Reshaping a nanobody against a bacterial type 11 methyltransferase

The site on this bacterial type 11 methyltransferase poses a mixed chemical problem: its helices and loops put aromatic rings beside lysines and acidic side chains. A binder has to fit a surface where some groups shed water readily and others are costly to bury. Every structure and outcome here is computed, and none rests on a binding measurement.

Target sequence: MFGNSLYKDKDKSYFDHSRKELLKYVPEKIKKVLDVGCASGNFGKMLKEFYDCEVWGVEPDTLSAGIAGTKIDHVINSFFGPDIKIHSVNKFDCIFFNDVLEHLPHPEEALKLASNYLETNGCIVASIPNIRYYPVILSLLRYKDFKYSDAGVMDKTHLRFFTKKSIIRLFEDCNFKVETIEGINKHTYKYLEIANLLSFNNLEDMRYPQFAVVATKI

Starting nanobody: DVQLVESGGGLVQAGGSLGLSCAASGTTYRRTIMGWYRQAPGKQREMVATSTYGSRTNYADSAKGRFTISRDNAKNTVYLQMNSLKPEDTAVYYCNYIAVSGGEPLGDYWGQGTQVTVSS

Here is the predicted structure of the unmutated complex.
Amino acid sequence: MFGNSLYKDKDKSYFDHSRKELLKYVPEKIKKVLDVGCASGNFGKMLKEFYDCEVWGVEPDTLSAGIAGTKIDHVINSFFGPDIKIHSVNKFDCIFFNDVLEHLPHPEEALKLASNYLETNGCIVASIPNIRYYPVILSLLRYKDFKYSDAGVMDKTHLRFFTKKSIIRLFEDCNFKVETIEGINKHTYKYLEIANLLSFNNLEDMRYPQFAVVATKI
Amino acid sequence: DVQLVESGGGLVQAGGSLGLSCAASGTTYRRTIMGWYRQAPGKQREMVATSTYGSRTNYADSAKGRFTISRDNAKNTVYLQMNSLKPEDTAVYYCNYIAVSGGEPLGDYWGQGTQVTVSS
Repeated sequence: MFGNSLYKDKDKSYFDHSRKELLKYVPEKIKKVLDVGCASGNFGKMLKEFYDCEVWGVEPDTLSAGIAGTKIDHVINSFFGPDIKIHSVNKFDCIFFNDVLEHLPHPEEALKLASNYLETNGCIVASIPNIRYYPVILSLLRYKDFKYSDAGVMDKTHLRFFTKKSIIRLFEDCNFKVETIEGINKHTYKYLEIANLLSFNNLEDMRYPQFAVVATKI
Repeated sequence: DVQLVESGGGLVQAGGSLGLSCAASGTTYRRTIMGWYRQAPGKQREMVATSTYGSRTNYADSAKGRFTISRDNAKNTVYLQMNSLKPEDTAVYYCNYIAVSGGEPLGDYWGQGTQVTVSS
């Protein structure tokens, strides 16, 4: 990817906390989008620069929502739920759930709500942690331990844990067709790579801490 | 596969002006950001100015009012007009080309750099 990694501190400030790897999954033609859990607005700002689109964000943290308001077009400082203050006339070409669904006790309710705000040919793009990620499985099998942390797949704020199969099922049960699901942010582990090779790639999913999902309403 | 050709650097006296250009070849991407970064000896590379395909611009505070970025999408070329140059503008100036296309990883390409030297 980057040919000049020696300069990454300055060069990466443009993309810091932006989740630039998700741009691969953004539809070609978007005019109006909703970023659920927009944090301080870095992803939305990046979308505006590449797509010249109107960006709405939903963010419950007041400080982060305030910062996002300096970067994107509209910010709603609340949780994404049935009483969200988005007038029903607003429809979005794409609704993003970047690292959001795992924090919800009822992710299916969020997806059903989102379907009401999608344009006819709109889609959902999500990134979701993978509980089968090798360090997590290794911890369970080798150390008999299940440690929560401040970040990553075992973030202490996660309420739901997903595999590739359970992500597909979640979306399909909510009347979405999964157009794309791919592992992202791959990591290499010596013993996993050997085991994966010997199993004819049956452990490929364990290399990825997260999946990216593109889904359309049925 | 993307190649960036920078030109326009050189030596100039303080208060003078200099124009840089950077042409990108080997690409048909439309969702792109082109820009200029600079790196002085012993310092980190910093953004100077960027321009989106739709001509939205962003400038570092040190460049505002003195430098103007412009872009010719037909030629895949970005320009930086630098006026009222100061000795502290002395640096290697790098062209940057960032491209997004659906289904592909983000493209992030850099030129070789062109020296700008501003004498007192």

Residues are numbered sequentially along each chain, not by an antibody scheme. Each step makes one or more substitutions in the parent, the best nanobody so far. The starting design has no reliably modelled position on the target.

1. How does predicted affinity change with I98L, in CDR3? Prediction: It rises. The nanobody now settles into a defined position, with its L98 against target F15 and F50. Leucine is the same size as isoleucine but branches farther from the backbone, so shape probably explains the better fit against these rings. I98L is carried forward.

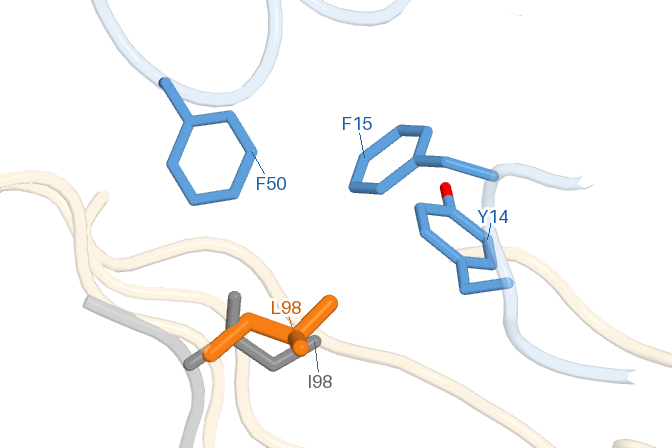
I98L with target Y14, F15 and F50; the old side chain is gray, the new one orange and the target's residues blue. Dashes in these pictures mark polar contacts in a single prediction; some don't hold up in repeat predictions, and the text doesn't count them.

2. Is complex formation favoured or disfavoured by G102P/E104Q, in CDR3? Prediction: Favoured. Binder G102 makes a backbone hydrogen bond to target E28, whereas P102 rests against that residue. Position 104 only grazes target K24 before and after, and binder L98 gains contact with target Y14. Proline may steady the loop, but the two substitutions cannot be credited separately. Both are kept.

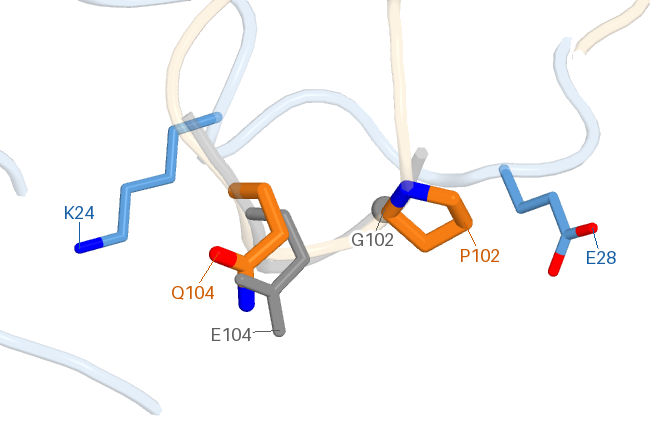
G102P/E104Q with target K24 and E28.

3. I need a binder at least as good as the parent. Does T32P/I33M, in CDR1, clear that bar? Prediction: No, it falls far short. In the parent, T32 merely brushes target F50, while I33 sits against target Y14, F15 and F50. The variant cannot be placed with confidence. Proline may distort the backbone, or flexible methionine may fit the rings less well. The parent stays.

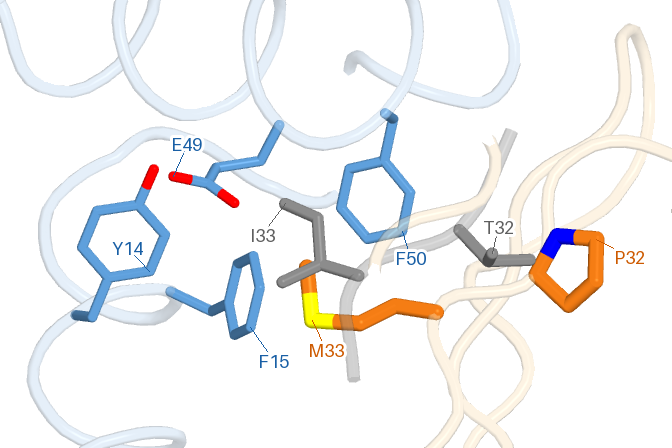
T32P/I33M with target Y14, F15, E49 and F50.

4. How would you describe the impact of R56Y, in CDR2, on binding? Prediction: Strongly negative, most likely. Binder R56 forms a salt bridge with target D52 and a hydrogen bond to the backbone of target K48. With tyrosine, no dependable binding arrangement emerges. This parent seems to rely on those polar links to hold CDR2 in place, and it keeps its arginine.

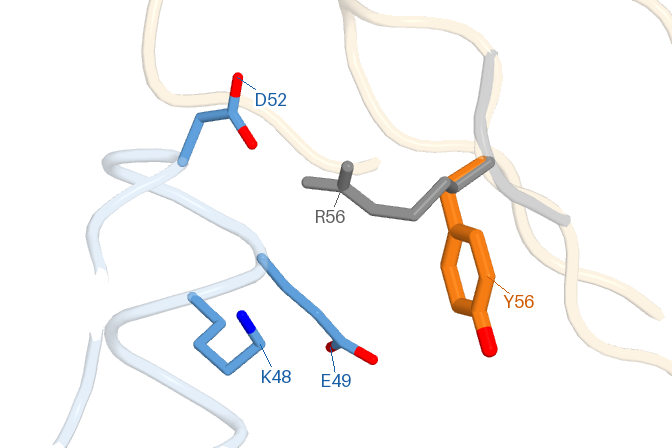
R56Y overlaid on the parent's pose, with target K48, E49 and D52.

5. What happens to predicted affinity with T52S, in CDR2? Prediction: It rises. Both side chains lie against target E49, and the differences appear elsewhere. Binder M47 meets target Y14 as binder T50 and L98 leave it, and binder R56 moves against target K48 despite their like charges. Removing a methyl group may let the interface resettle, though these mixed changes give no clear cause. T52S joins the parent.

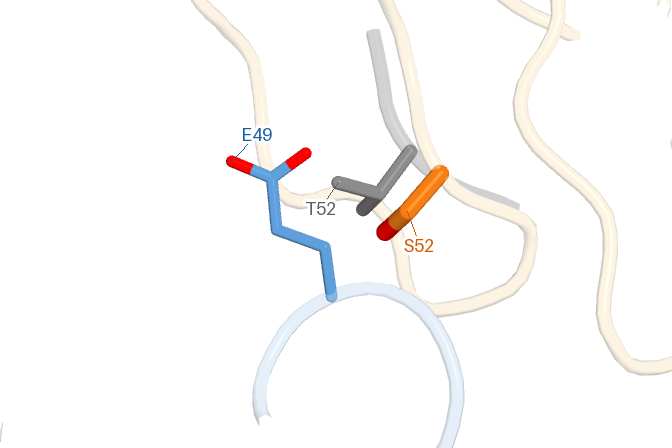
T52S with target E49.

6. Does T32I/T50Y/N58F, spanning CDR1 and CDR2, favour or disfavour the complex? Prediction: It strongly disfavours it. Binder N58 hydrogen-bonds to target Y14, K45 and E49, whereas F58 only leans on E49. Neither I32 nor Y50 of the binder finds a lasting contact, the nanobody shifts, and its R56 no longer lies against target K48 and E49. Losing the asparagine's hydrogen bonds is a plausible cause, but it is not isolated. All three substitutions are dropped.

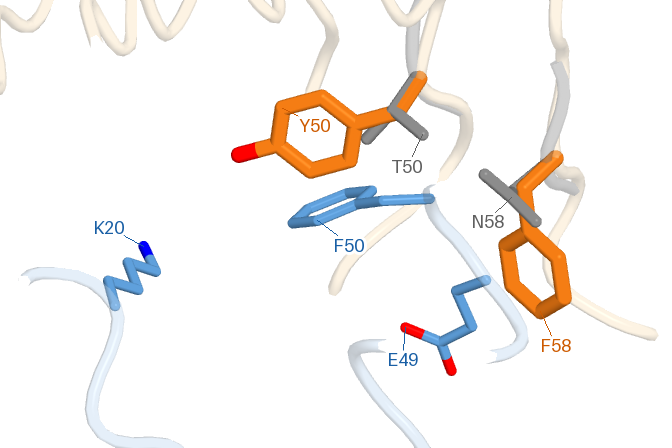
N58F and T50Y with target K20, E49 and F50, the parent overlaid on the new pose.

7. Is the L106F variant, altered in CDR3, at least as good as the parent? Prediction: No, it falls short. Phenylalanine touches the same target residues as leucine: K20, L23 and F50. Binder R31 gains contacts, including a salt bridge to target E28 and a hydrogen bond to the backbone of target F50, but binder M47 and R56 lose their packing against target Y14 and K48, respectively. The larger ring may nudge the whole interface. L106 stays.

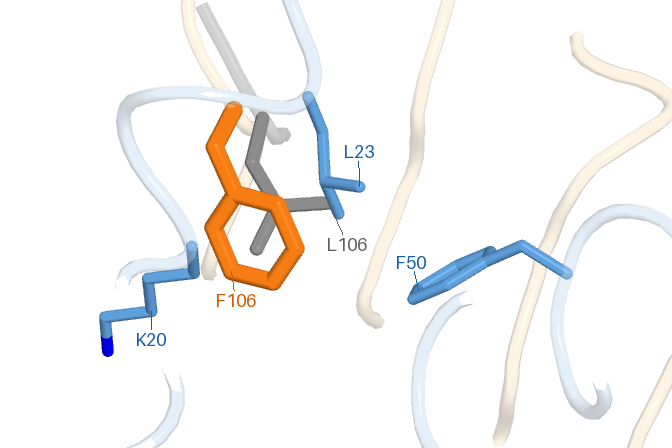
L106F with target K20, L23 and F50.

8. What impact does R31I/S52I/P102I, involving all three CDRs, have on binding? Prediction: Very negative, most likely. In the parent, R31 hydrogen-bonds to the backbone of target E28 and lies along target Y51, S52 meets target E49, and P102 meets E28. The variant has no trustworthy placement. Branched, nonpolar side chains may suit these acidic surroundings poorly, though no single substitution can be blamed. None is kept.

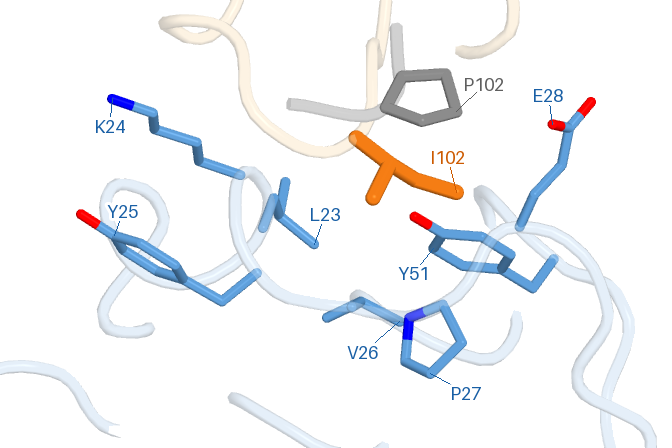
P102I overlaid on the parent's pose, with target L23 through E28 and Y51.

9. How does predicted affinity respond to Y29P/G54N/R56Y, in CDR1 and CDR2? Prediction: It rises. Binder position 29 has no stable contact before or after, but N54 reaches target D52, which glycine does not. Binder Y56 retains packing against target K48 and E49, removes a positive charge beside K48, and trades the salt bridge to D52 for packing and a hydrogen bond. Given step 4, tyrosine's value apparently depends on its surroundings, perhaps binder S52 or N54. All three substitutions go forward.

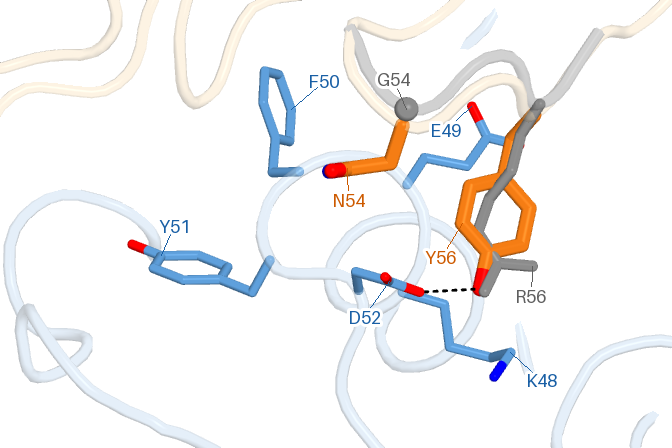
R56Y and G54N with target K48 through D52.

10. Is complex formation favoured or disfavoured by N54R, in CDR2? Prediction: Disfavoured. Arginine keeps the contact with target D52, adds a salt bridge to it and reaches target Y51. However, binder Y56 loses its hydrogen bond to D52. The two binder side chains may compete for one carboxylate, so an attractive new pair need not be a net gain. N54 remains.

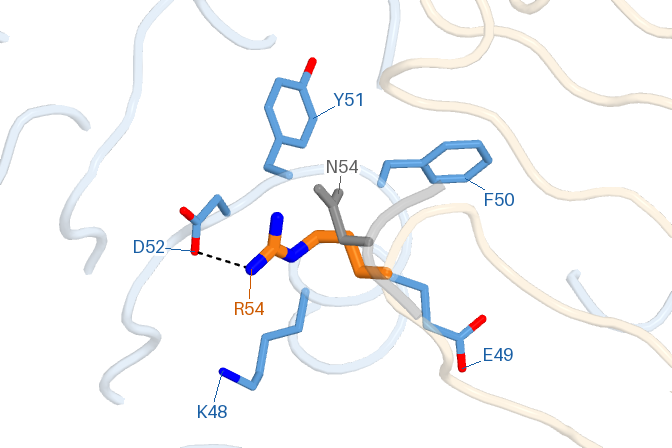
N54R with target K48 through D52.

11. Does P105I, in CDR3, clear the bar set by the parent? Prediction: No, it misses by a wide margin. Binder P105 hardly reaches target K24, yet with isoleucine the complex can no longer be modelled confidently. That faint contact does not explain the loss; possibly a branched, hydrophobic residue alters the loop's shape. The parent is unchanged.

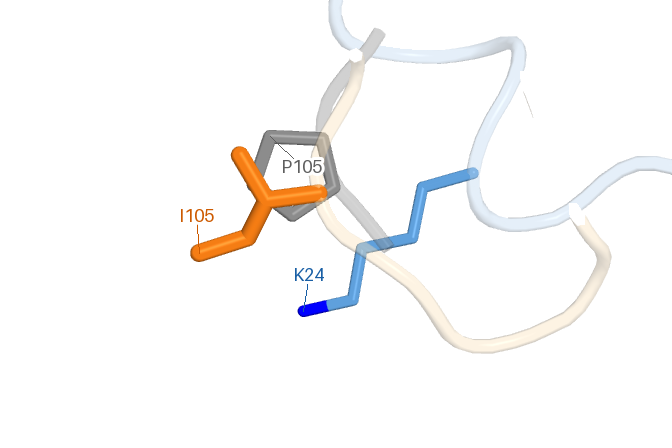
P105I with target K24.

12. How would you describe the effect of R31M, in CDR1, on binding? Prediction: Negligible, most likely. Methionine gives up arginine's packing and hydrogen bond with target E28, keeps target Y51 and adds target F50. Target Y14 also loses its contact with binder M47 and its hydrogen bond with binder N58. New nonpolar packing may offset these losses. The parent retains R31.

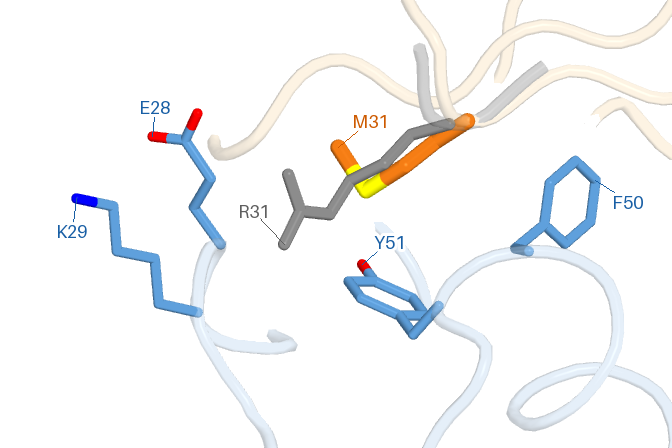
R31M with target E28, K29, F50 and Y51.

13. What change in predicted affinity follows Y56R, in CDR2? Prediction: It falls. Arginine restores the salt bridge to target D52, but again brings positive charge close to target K48, and binder N54 loses touch with D52. This reversal isolates position 56: tyrosine is preferred in this background, perhaps because it shares D52 with N54 more easily. Y56 stays.

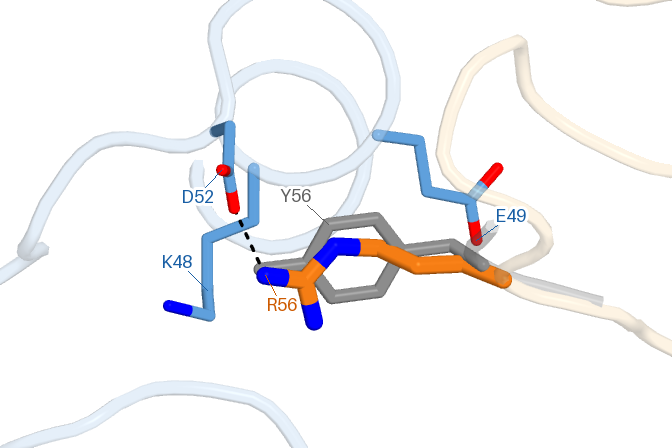
Y56R with target K48, E49 and D52.

14. Is the complex favoured or disfavoured by L106S, in CDR3? Prediction: Strongly disfavoured. Leucine covers target K20, L23 and F50, while serine only skims K20. Binder L98 picks up contact with K20, and binder D108 comes near the like-charged target D16. Together with step 7, this suggests a hydrophobic patch that leucine fits better than a small polar group or a large ring. L106S is discarded.

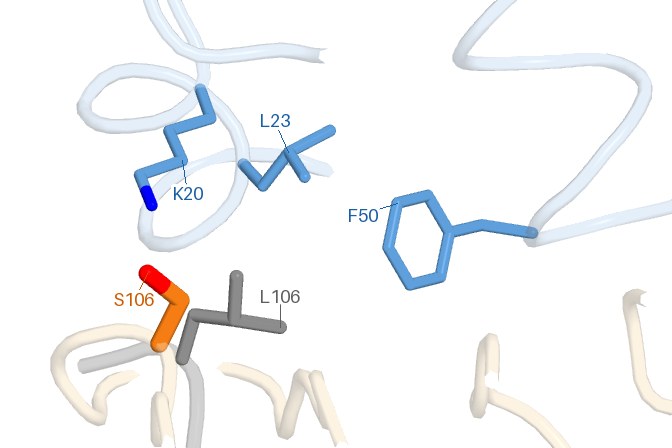
L106S with target K20, L23 and F50.

15. Does Y56K/V100Y/G103P, in CDR2 and CDR3, at least match the parent? Prediction: No, it falls far below it. In the parent, Y56 engages target K48, E49 and D52, V100 nestles against target L23 and F50, and G103 forms a backbone-to-backbone hydrogen bond with target K24. The variant finds no convincing position. Charge repulsion from lysine, crowding by tyrosine and proline's constrained backbone, which lacks an amide hydrogen, are all possible causes. The parent stands.

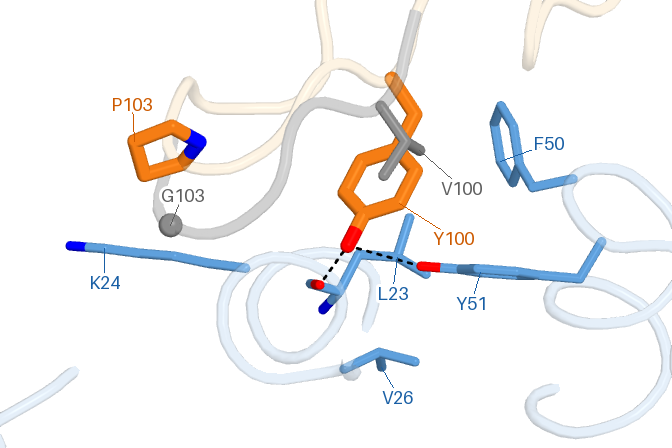
V100Y and G103P with target L23, K24, V26, F50 and Y51.

16. What is the impact of P105E, in CDR3, on binding? Prediction: Negligible, most likely. Glutamate turns a glancing contact with target K24 into a salt bridge, whose benefit may be cancelled by the cost of shedding water or by a looser loop. Proline is thus not essential here, and the loss in step 11 probably reflects something about isoleucine. P105E is not carried forward.

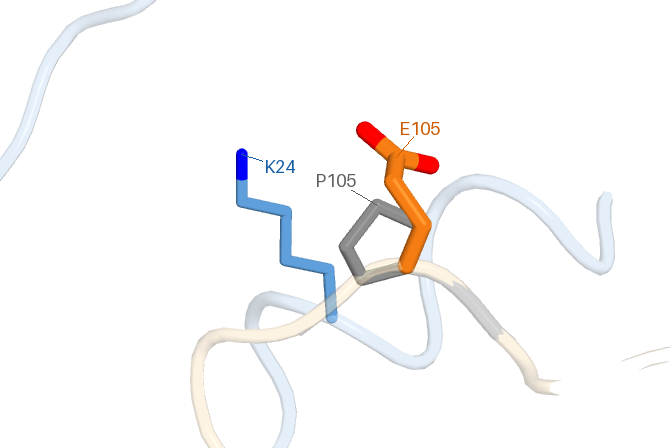
P105E with target K24.

The best design is the one from step 9, which carries Y29P/T52S/G54N/R56Y/I98L/G102P/E104Q. It is predicted to bind far better than the starting nanobody, through a confidently modelled interface.

Final nanobody: DVQLVESGGGLVQAGGSLGLSCAASGTTPRRTIMGWYRQAPGKQREMVATSSYNSYTNYADSAKGRFTISRDNAKNTVYLQMNSLKPEDTAVYYCNYLAVSPGQPLGDYWGQGTQVTVSS

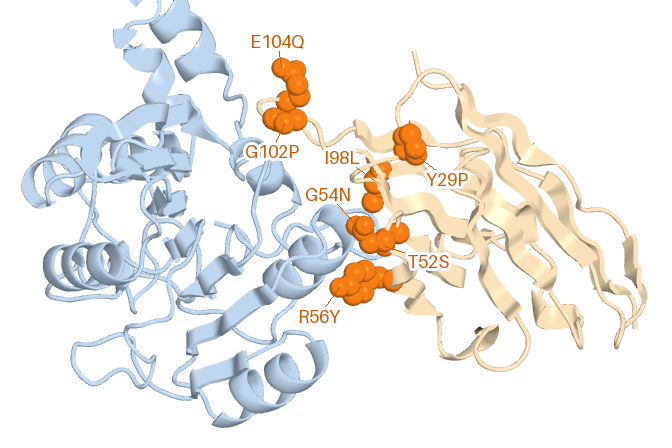
The final complex, with the target pale blue, the binder pale orange and side chains that differ from the start as orange spheres.

What does this target want from a binder? The predictions favour an aliphatic core around target F50, with binder I33 and L98 also meeting target F15, and binder V100 and L106 meeting target L23. Single substitutions support leucine at both 98 and 106; positions 33 and 100 are varied only in combinations. Binder framework residues Y37 and M47 extend the interface to target Y14.

Around that core, the models favour well-placed polar groups. Binder N58 hydrogen-bonds to target Y14, K45 and E49, binder G103 pairs with the backbone of target K24, and binder D108 forms a salt bridge with target K20. In CDR2 they prefer a small serine at 52, and neutral N54 and Y56 together against target D52. Binder P102 rests on target E28, while binder position 31 accepts arginine or methionine, and 105 accepts proline or glutamate.

The predictions argue against serine or phenylalanine at binder position 106, isoleucine at 105, and arginine at 54 or 56 once the neutral pair is present. They also caution against assuming that an added salt bridge helps, or that a substitution behaves alike in different parents.